# Reading a minibinder interface on a nitroreductase domain-containing protein

The starting design is a 64-residue helical minibinder that rests its second and third helices against a nitroreductase domain-containing protein from Streptosporangiaceae. Every structure here is a computed model, and every effect on binding is predicted from those models rather than measured.

Target sequence: MTVLALRQATRFYRPVGIDQATMAGVLQAPSSARAALSTAETVPHVQILAAAYRVEGLRPGLYDVDPAGTRVTFLVDLPPAREWLLQDEFANAPLVTVVTCDLPAVAAAGAHAHRMVMHQAGVAAHSMWLAAGGRGLSGSIFGGLVPWGMPLSGFRPGGTRSPLLAFACGLPISDPAISPWGTAGGWTGGS

Starting binder: MTALERLQELYDKYGGDHEDLDITYYAIQYETLMYYAKLYSEEDQEEIAQDIADDWEEYLKKNN

Helix 2 supplies most of the interface. Binder Leu21 lies against target Arg7 and Trp129, while binder Tyr25, Ile28 and Thr32 cover a largely nonpolar patch that includes target Met118, Ile141, Phe142 and Leu165. Farther along, binder Tyr36 and Leu39 meet target Leu103. In the following loop, binder Tyr40 hydrogen-bonds to target His114, and helix 3 then passes target Ala111 and Arg115.

Each trial makes swaps in the binder and is compared with the parent, the best design up to that point.

## Trial 1: Leu21Met and Ile48Val

What happens with a more flexible side chain in helix 2 and a shorter one in helix 3?

Result: Predicted affinity is lower. Met21 keeps target Trp129 but trades Arg7 for Ser140 and Ile141. Val48 meets target Ala111 and His114, as isoleucine does. Either the rearranged packing or the smaller side chain could be responsible.

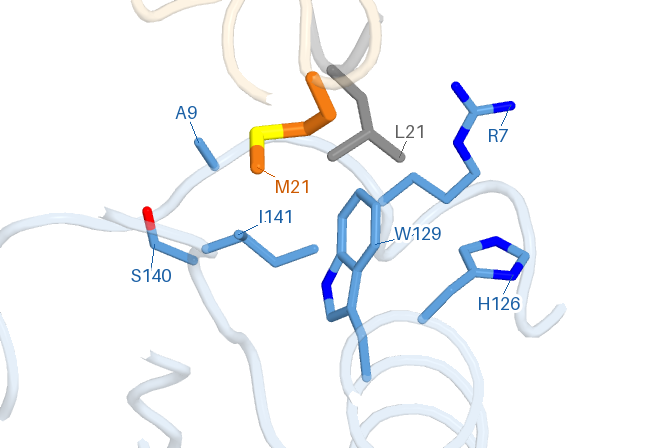
Leu21Met near target Arg7, Trp129 and Ile141, with the old side chain gray, the new one orange and target residues blue. The close-ups each come from a single predicted structure, whose polar contacts are dashed; the text counts only contacts that most of the models share.

## Trial 2: Gln29Asn and Tyr36Asp

How does helix 2 respond to a shorter amide and an acid in place of a ring?

Result: The variant underperforms in silico. Asp36 still touches target Leu103 and Phe155 but loses Ser162 and the hydrogen bond to the Pro163 backbone. Asn29 gains a hydrogen bond to target His114, yet the binder shifts and Thr32 loses its bond to the target's Leu164 backbone. A carboxylate probably suits the greasy surroundings of position 36 poorly.

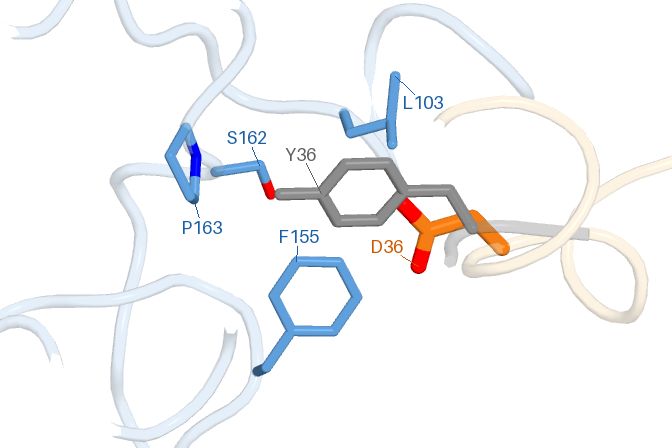
Tyr36Asp among target Leu103, Phe155, Ser162 and Pro163.

## Trial 3: Leu21Pro and Ile28Ala

What follows when two branched side chains in helix 2 become proline and alanine?

Result: This is a poorer predicted binder. Pro21 preserves the contacts with target Arg7 and Trp129, whereas Ala28 falls short of target Ile141 and Phe142. That lost packing is the likelier cost, and new polar links from binder Asp17 and Asp22 to target Arg11 and His126 apparently do not repay it.

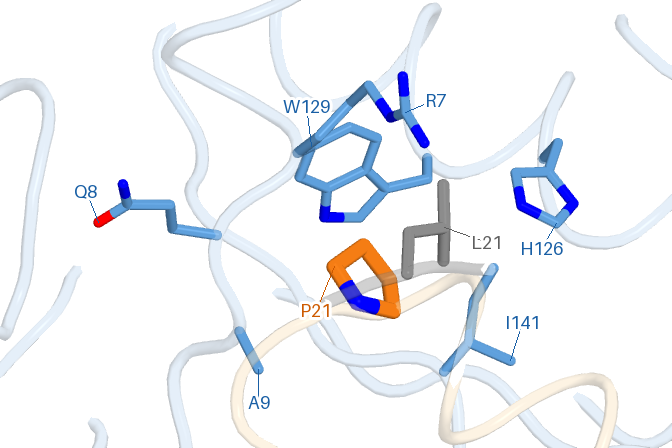
Leu21Pro beside target Arg7, His126 and Trp129.

## Trial 4: Tyr25Trp and Glu31Gln

What do a larger ring and a neutralized acid do in helix 2?

Result: The pair is predicted to boost binding, and both swaps enter the parent. Trp25 replaces tyrosine's hydrogen bond to the target's Met118 backbone with packing against that residue, while retaining target Gly122 and Leu165. Gln31 only grazes target Gly143, so the broader ring seems the likelier contributor, though neither swap is tested alone.

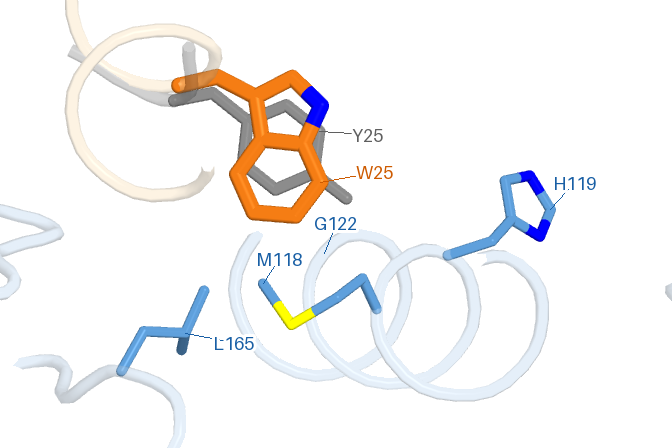
Tyr25Trp with target Met118, Gly122 and Leu165.

## Trial 5: Gln29Ala and Tyr40Arg

Suppose a glutamine in helix 2 is trimmed and the loop tyrosine becomes arginine: what changes?

Result: The design scores far below the parent. It cannot be placed reliably on the target, so its contacts are unknown. In the parent, Gln29 merely brushes target Met118, while Tyr40 nestles against target Ala107 and His114, which makes the missing ring the stronger suspect.

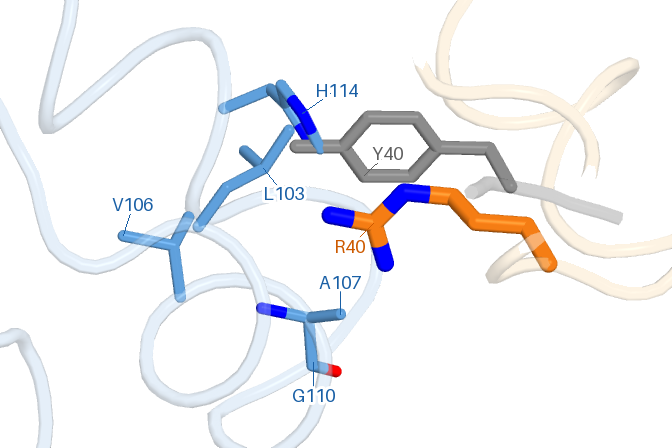
Tyr40Arg near target Leu103, Ala107 and His114.

## Trial 6: Tyr35Phe and Asp51Asn

Does it matter if helix 2 gives up a hydroxyl and helix 3 a charge?

Result: Predicted affinity is essentially unchanged, and the parent stays. The binder shifts, and Phe35 loses a hydrogen bond to the target's Leu145 backbone while keeping Pro147 and adding Phe155. Asn51 still touches target Arg115 without the salt bridge. Those polar links may be worth little, or the new packing may offset their loss.

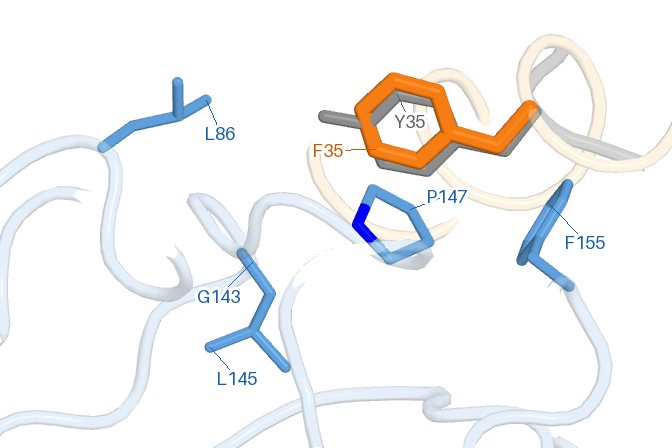
Tyr35Phe beside target Leu145, Pro147 and Phe155.

## Trial 7: Thr32Trp and Tyr40Asp

What comes of adding a ring to helix 2 while exchanging the loop's ring for an acid?

Result: Predicted affinity is far lower, and no dependable binding arrangement emerges. The parent's Thr32 sits against target Met118 and bonds to the Leu164 backbone, where tryptophan may not fit. Asp40 also removes the ring that meets target His114, so either swap could be disruptive.

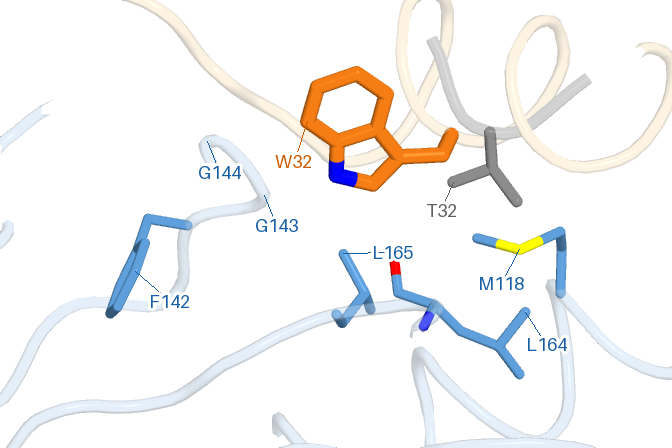
Thr32Trp amid target Met118, Phe142 and Leu164.

## Trial 8: Leu21Pro and Gln31Thr

How does proline at 21 fare when its companion is threonine at 31?

Result: This design outperforms the parent in silico and replaces it. The parent's Leu21 touches only target Trp129, whereas Pro21 also reaches Arg7. As the binder resettles, Asp22 forms a salt bridge with target Arg7 and Thr24 meets target Ile141. Thr31 makes no lasting contact.

Proline is often comfortable near the start of a helix and may help position this one. The contrast with trial 3 casts suspicion on Ile28Ala, although the parents differ.

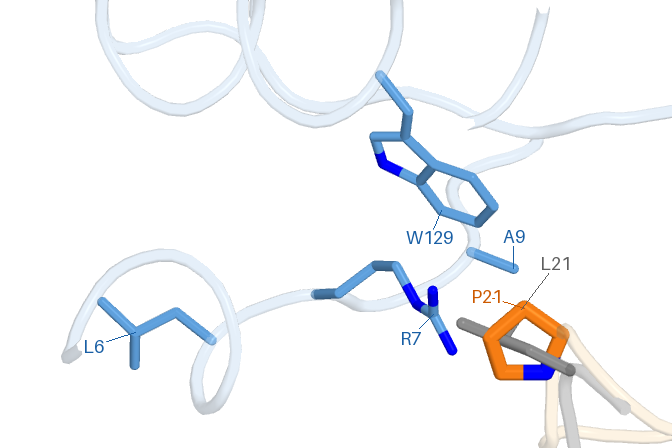
Leu21Pro with target Leu6, Arg7, Ala9 and Trp129.

## Trial 9: Trp25Phe and Asp51Ser

What is the effect of a smaller ring in helix 2 and a serine in helix 3?

Result: The variant scores about level with the parent and is not kept. Phe25 covers target Met118, Gly122 and Leu165 as tryptophan does, suggesting that either ring can serve. Ser51 gives up the salt bridge to target Arg115, again with no evident net cost.

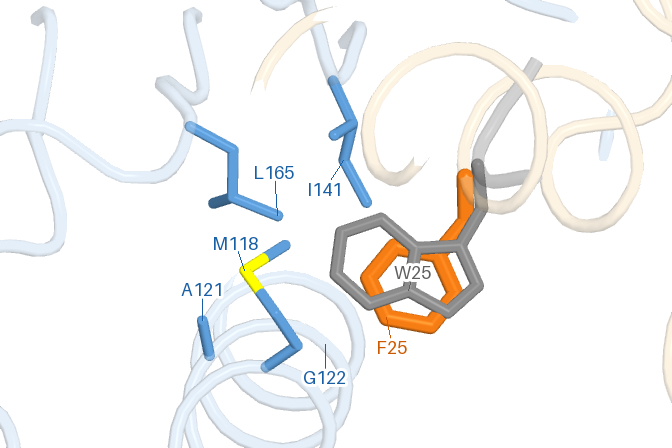
Trp25Phe against target Met118, Gly122 and Leu165.

## Trial 10: Leu39Phe and Tyr40Gly

What if the end of helix 2 gains a ring as the adjoining loop loses one?

Result: The swaps are predicted to diminish binding sharply. Phe39 adds target Phe155 to its neighbours, but Gly40 loses target His114 and scarcely reaches Ala107. The binder moves, and Tyr36 leaves target Leu103 and Ser162 for the vacated site. Tyr40 looks like an anchor, and glycine may also loosen the loop.

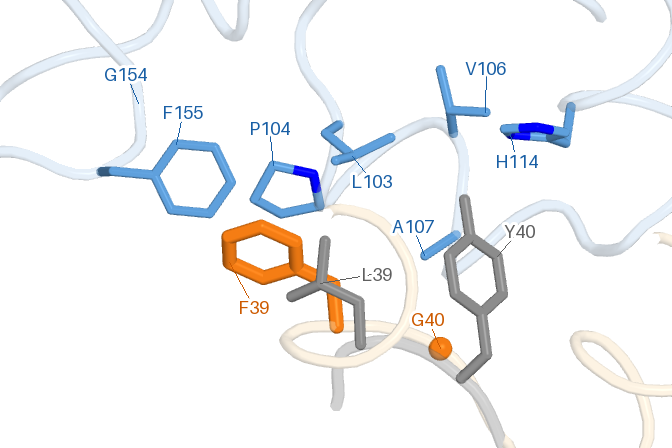
Leu39Phe and Tyr40Gly near target Leu103, Ala107, His114 and Phe155.

## Trial 11: Tyr35Asp and Ile48Phe

How do an acid in helix 2 and an aromatic ring in helix 3 compare with the parent?

Result: They make a much poorer predicted binder. Asp35 loses tyrosine's contacts with target Pro147 and Pro157, while Phe48 finds no partners beyond target Ala111 and His114. The binder shifts and loses its hold on target Arg7, and Ile28 parts from target Ile141. Charge at 35 or crowding at 48 could drive that movement.

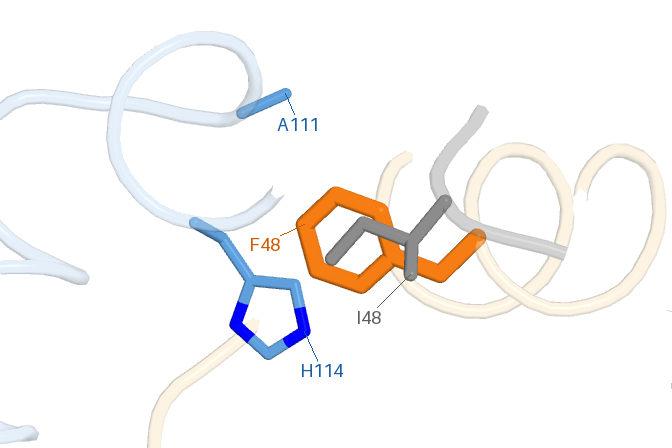
Ile48Phe beside target Ala111 and His114.

## Trial 12: Asp17Glu and Asp44Leu

What happens when a loop aspartate lengthens and one in helix 3 turns nonpolar?

Result: The design underperforms heavily in silico. Unlike the aspartate it replaces, Glu17 forms a salt bridge with target Arg11 and a hydrogen bond to Gln87. Leu44 keeps target Ala111 and adds Gly110. These contacts do not explain the drop.

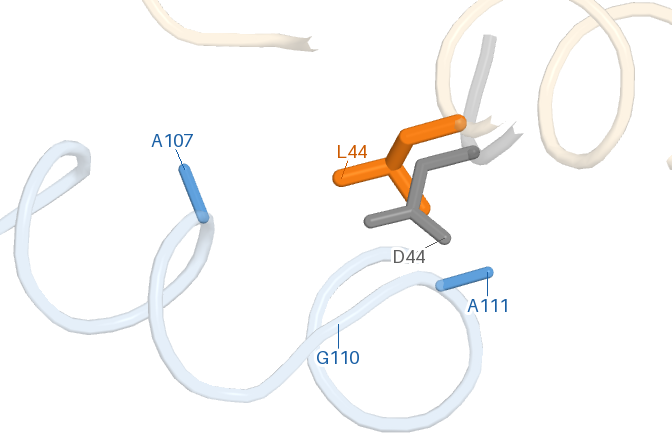
Asp44Leu near target Ala107, Gly110 and Ala111.

## Trial 13: Pro21Leu and Ile28Val

What does restoring leucine at 21 do when position 28 is also shortened by a carbon?

Result: Predicted affinity is much lower. Leu21 keeps target Trp129 but loses Arg7, and Val28 keeps target Gly143 and Leu165 but loses Ile141 and Phe142. As with alanine, a smaller residue at 28 seems unable to reach that strand, though removing the proline may contribute too.

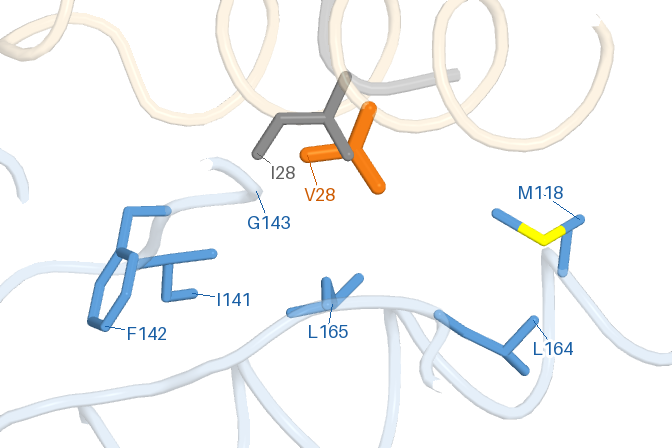
Ile28Val among target Ile141, Phe142, Gly143 and Leu165.

## Trial 14: Glu19Gln and Tyr35Ile

Do a neutral amide in the first loop and a branched side chain at 35 change the prediction?

Result: Predicted binding holds roughly steady, and the parent is retained. Gln19 only skims target Gln8 and Ala9. Ile35 loses target Pro147 and Pro157, which suggests that losing those contacts is not enough to account for trial 11.

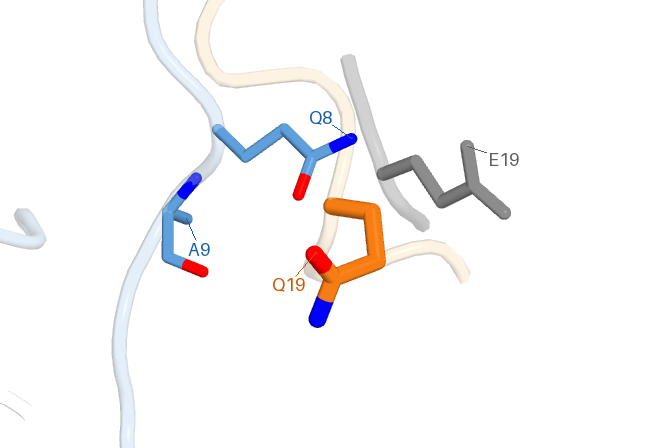
Glu19Gln next to target Gln8 and Ala9.

## Trial 15: Thr32Val and Tyr35Arg

What follows when helix 2 exchanges a hydroxyl for a methyl group and a ring for a long, positive side chain?

Result: The variant scores above the parent, and both swaps carry forward. Val32 keeps target Met118 and rests against Leu164 instead of hydrogen-bonding to its backbone. Arg35 bonds to the target's Gly143 backbone and lies along Pro147 and Phe155, while binder Asp22 loses its salt bridge to target Arg7.

Valine plausibly suits its nonpolar surroundings, and arginine offers both a hydrocarbon stem and a hydrogen-bonding tip. Their contributions cannot be separated here.

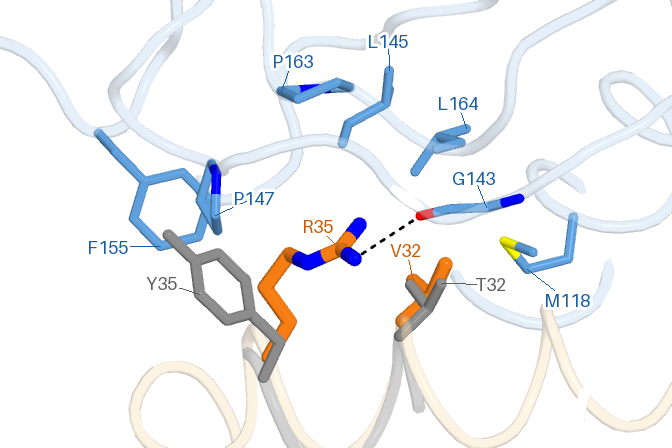
Thr32Val and Tyr35Arg with target Met118, Gly143, Pro147, Phe155 and Leu164.

## Trial 16: Glu9Lys and Thr31Gln

What comes of reversing a charge in helix 1 and returning glutamine to 31?

Result: The two designs perform alike in silico, so the parent stands. Position 9 has no stable target contact with either charge, and Gln31 just brushes target Gly143. This hints that proline matters more than threonine in trial 8.

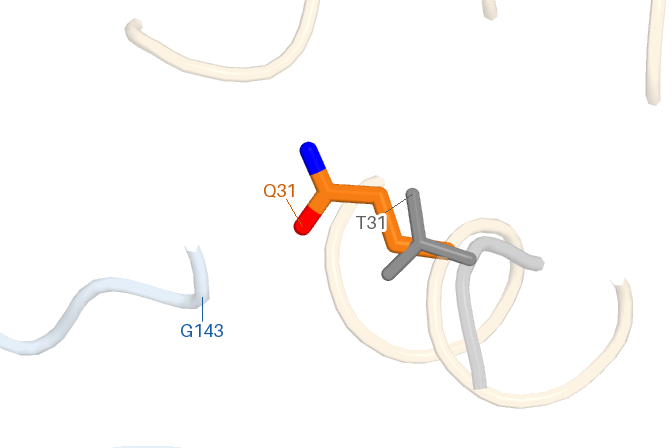
Thr31Gln near target Gly143.

## Trial 17: His18Gln and Asp51Ser

How does glutamine in the first loop combine with serine in helix 3?

Result: Predicted affinity is about the same, and neither swap is adopted. Gln18 hydrogen-bonds to target Arg11, where histidine has no persistent contact. Position 51 stays at the fringe of target Arg115 with either side chain.

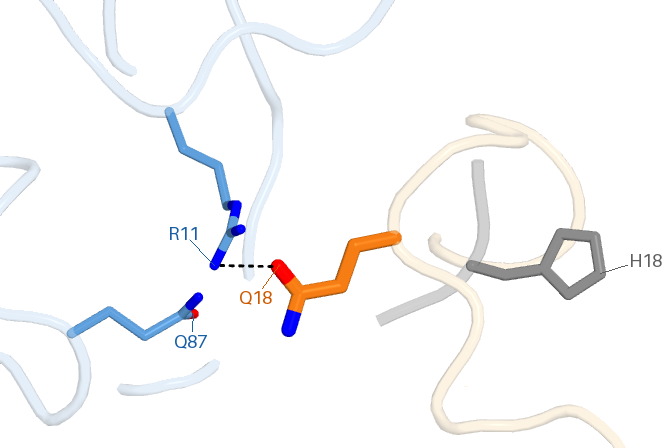
His18Gln beside target Arg11 and Gln87.

## Trial 18: His18Gln and Lys38Asp

And if that glutamine is paired with a charge reversal in helix 2?

Result: This is a comparable predicted binder, leaving the parent in place. Gln18 again bonds to target Arg11, and neither residue at 38 engages the target. The new hydrogen bond brings no clear gain in either pairing, perhaps because it only replaces bonds to water.

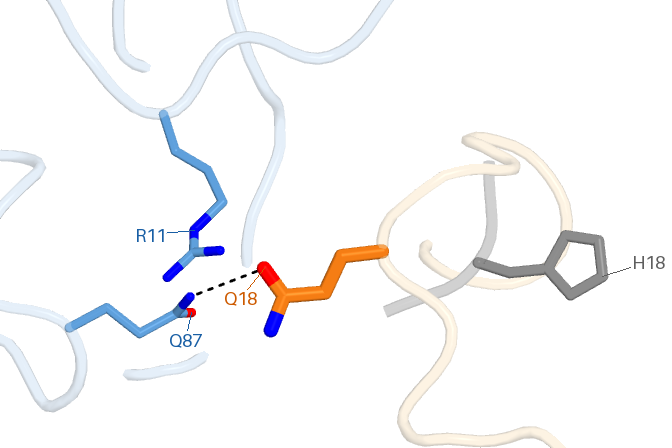
His18Gln with target Arg11 and Gln87.

## The final design

The best design comes from trial 15 and differs from the start by Leu21Pro, Tyr25Trp, Glu31Thr, Thr32Val and Tyr35Arg, all in helix 2. Its predicted affinity is far higher than the starting design's, and its interface is modelled with confidence.

Final binder: MTALERLQELYDKYGGDHEDPDITWYAIQYTVLMRYAKLYSEEDQEEIAQDIADDWEEYLKKNN

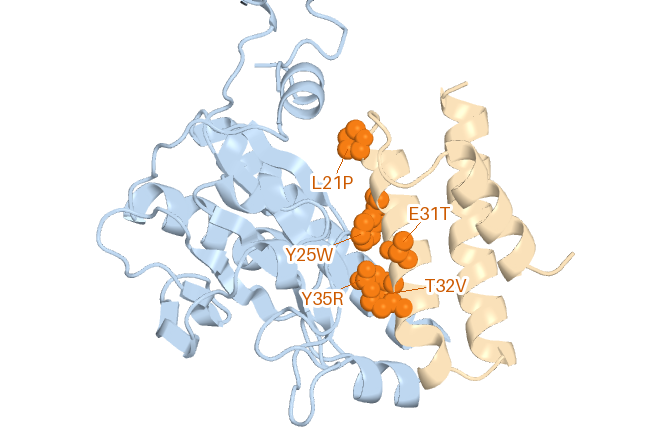
The whole final complex, with the target pale blue, the binder pale orange and side chains that differ from the start as orange spheres.

## What this target wants from a binder

Because the swaps come in pairs, preferences at single positions are inferences. The predictions favor a largely nonpolar face on helix 2: proline at 21 against target Arg7 and Trp129, tryptophan or phenylalanine at 25 over target Met118 and Gly122, and isoleucine at 28 reaching target Ile141 and Phe142. They also favor valine at 32, beside target Leu164, together with arginine at 35, bonded to the target's Gly143 backbone.

Binder Tyr36 and Tyr40 appear worth keeping, since each combines ring packing with a hydrogen bond, to the target's Pro163 backbone and to His114 respectively. Binder positions 9, 18, 19, 31, 38 and 51 look more tolerant, and peripheral salt bridges are a poor guide to predicted affinity.

The predictions disfavor designs that shrink Ile28, replace Tyr40, put an acid at 35 or 36, or place tryptophan at 32. They also suggest caution in changing binder Asp44 and Ile48, where helix 3 rests on target Ala111.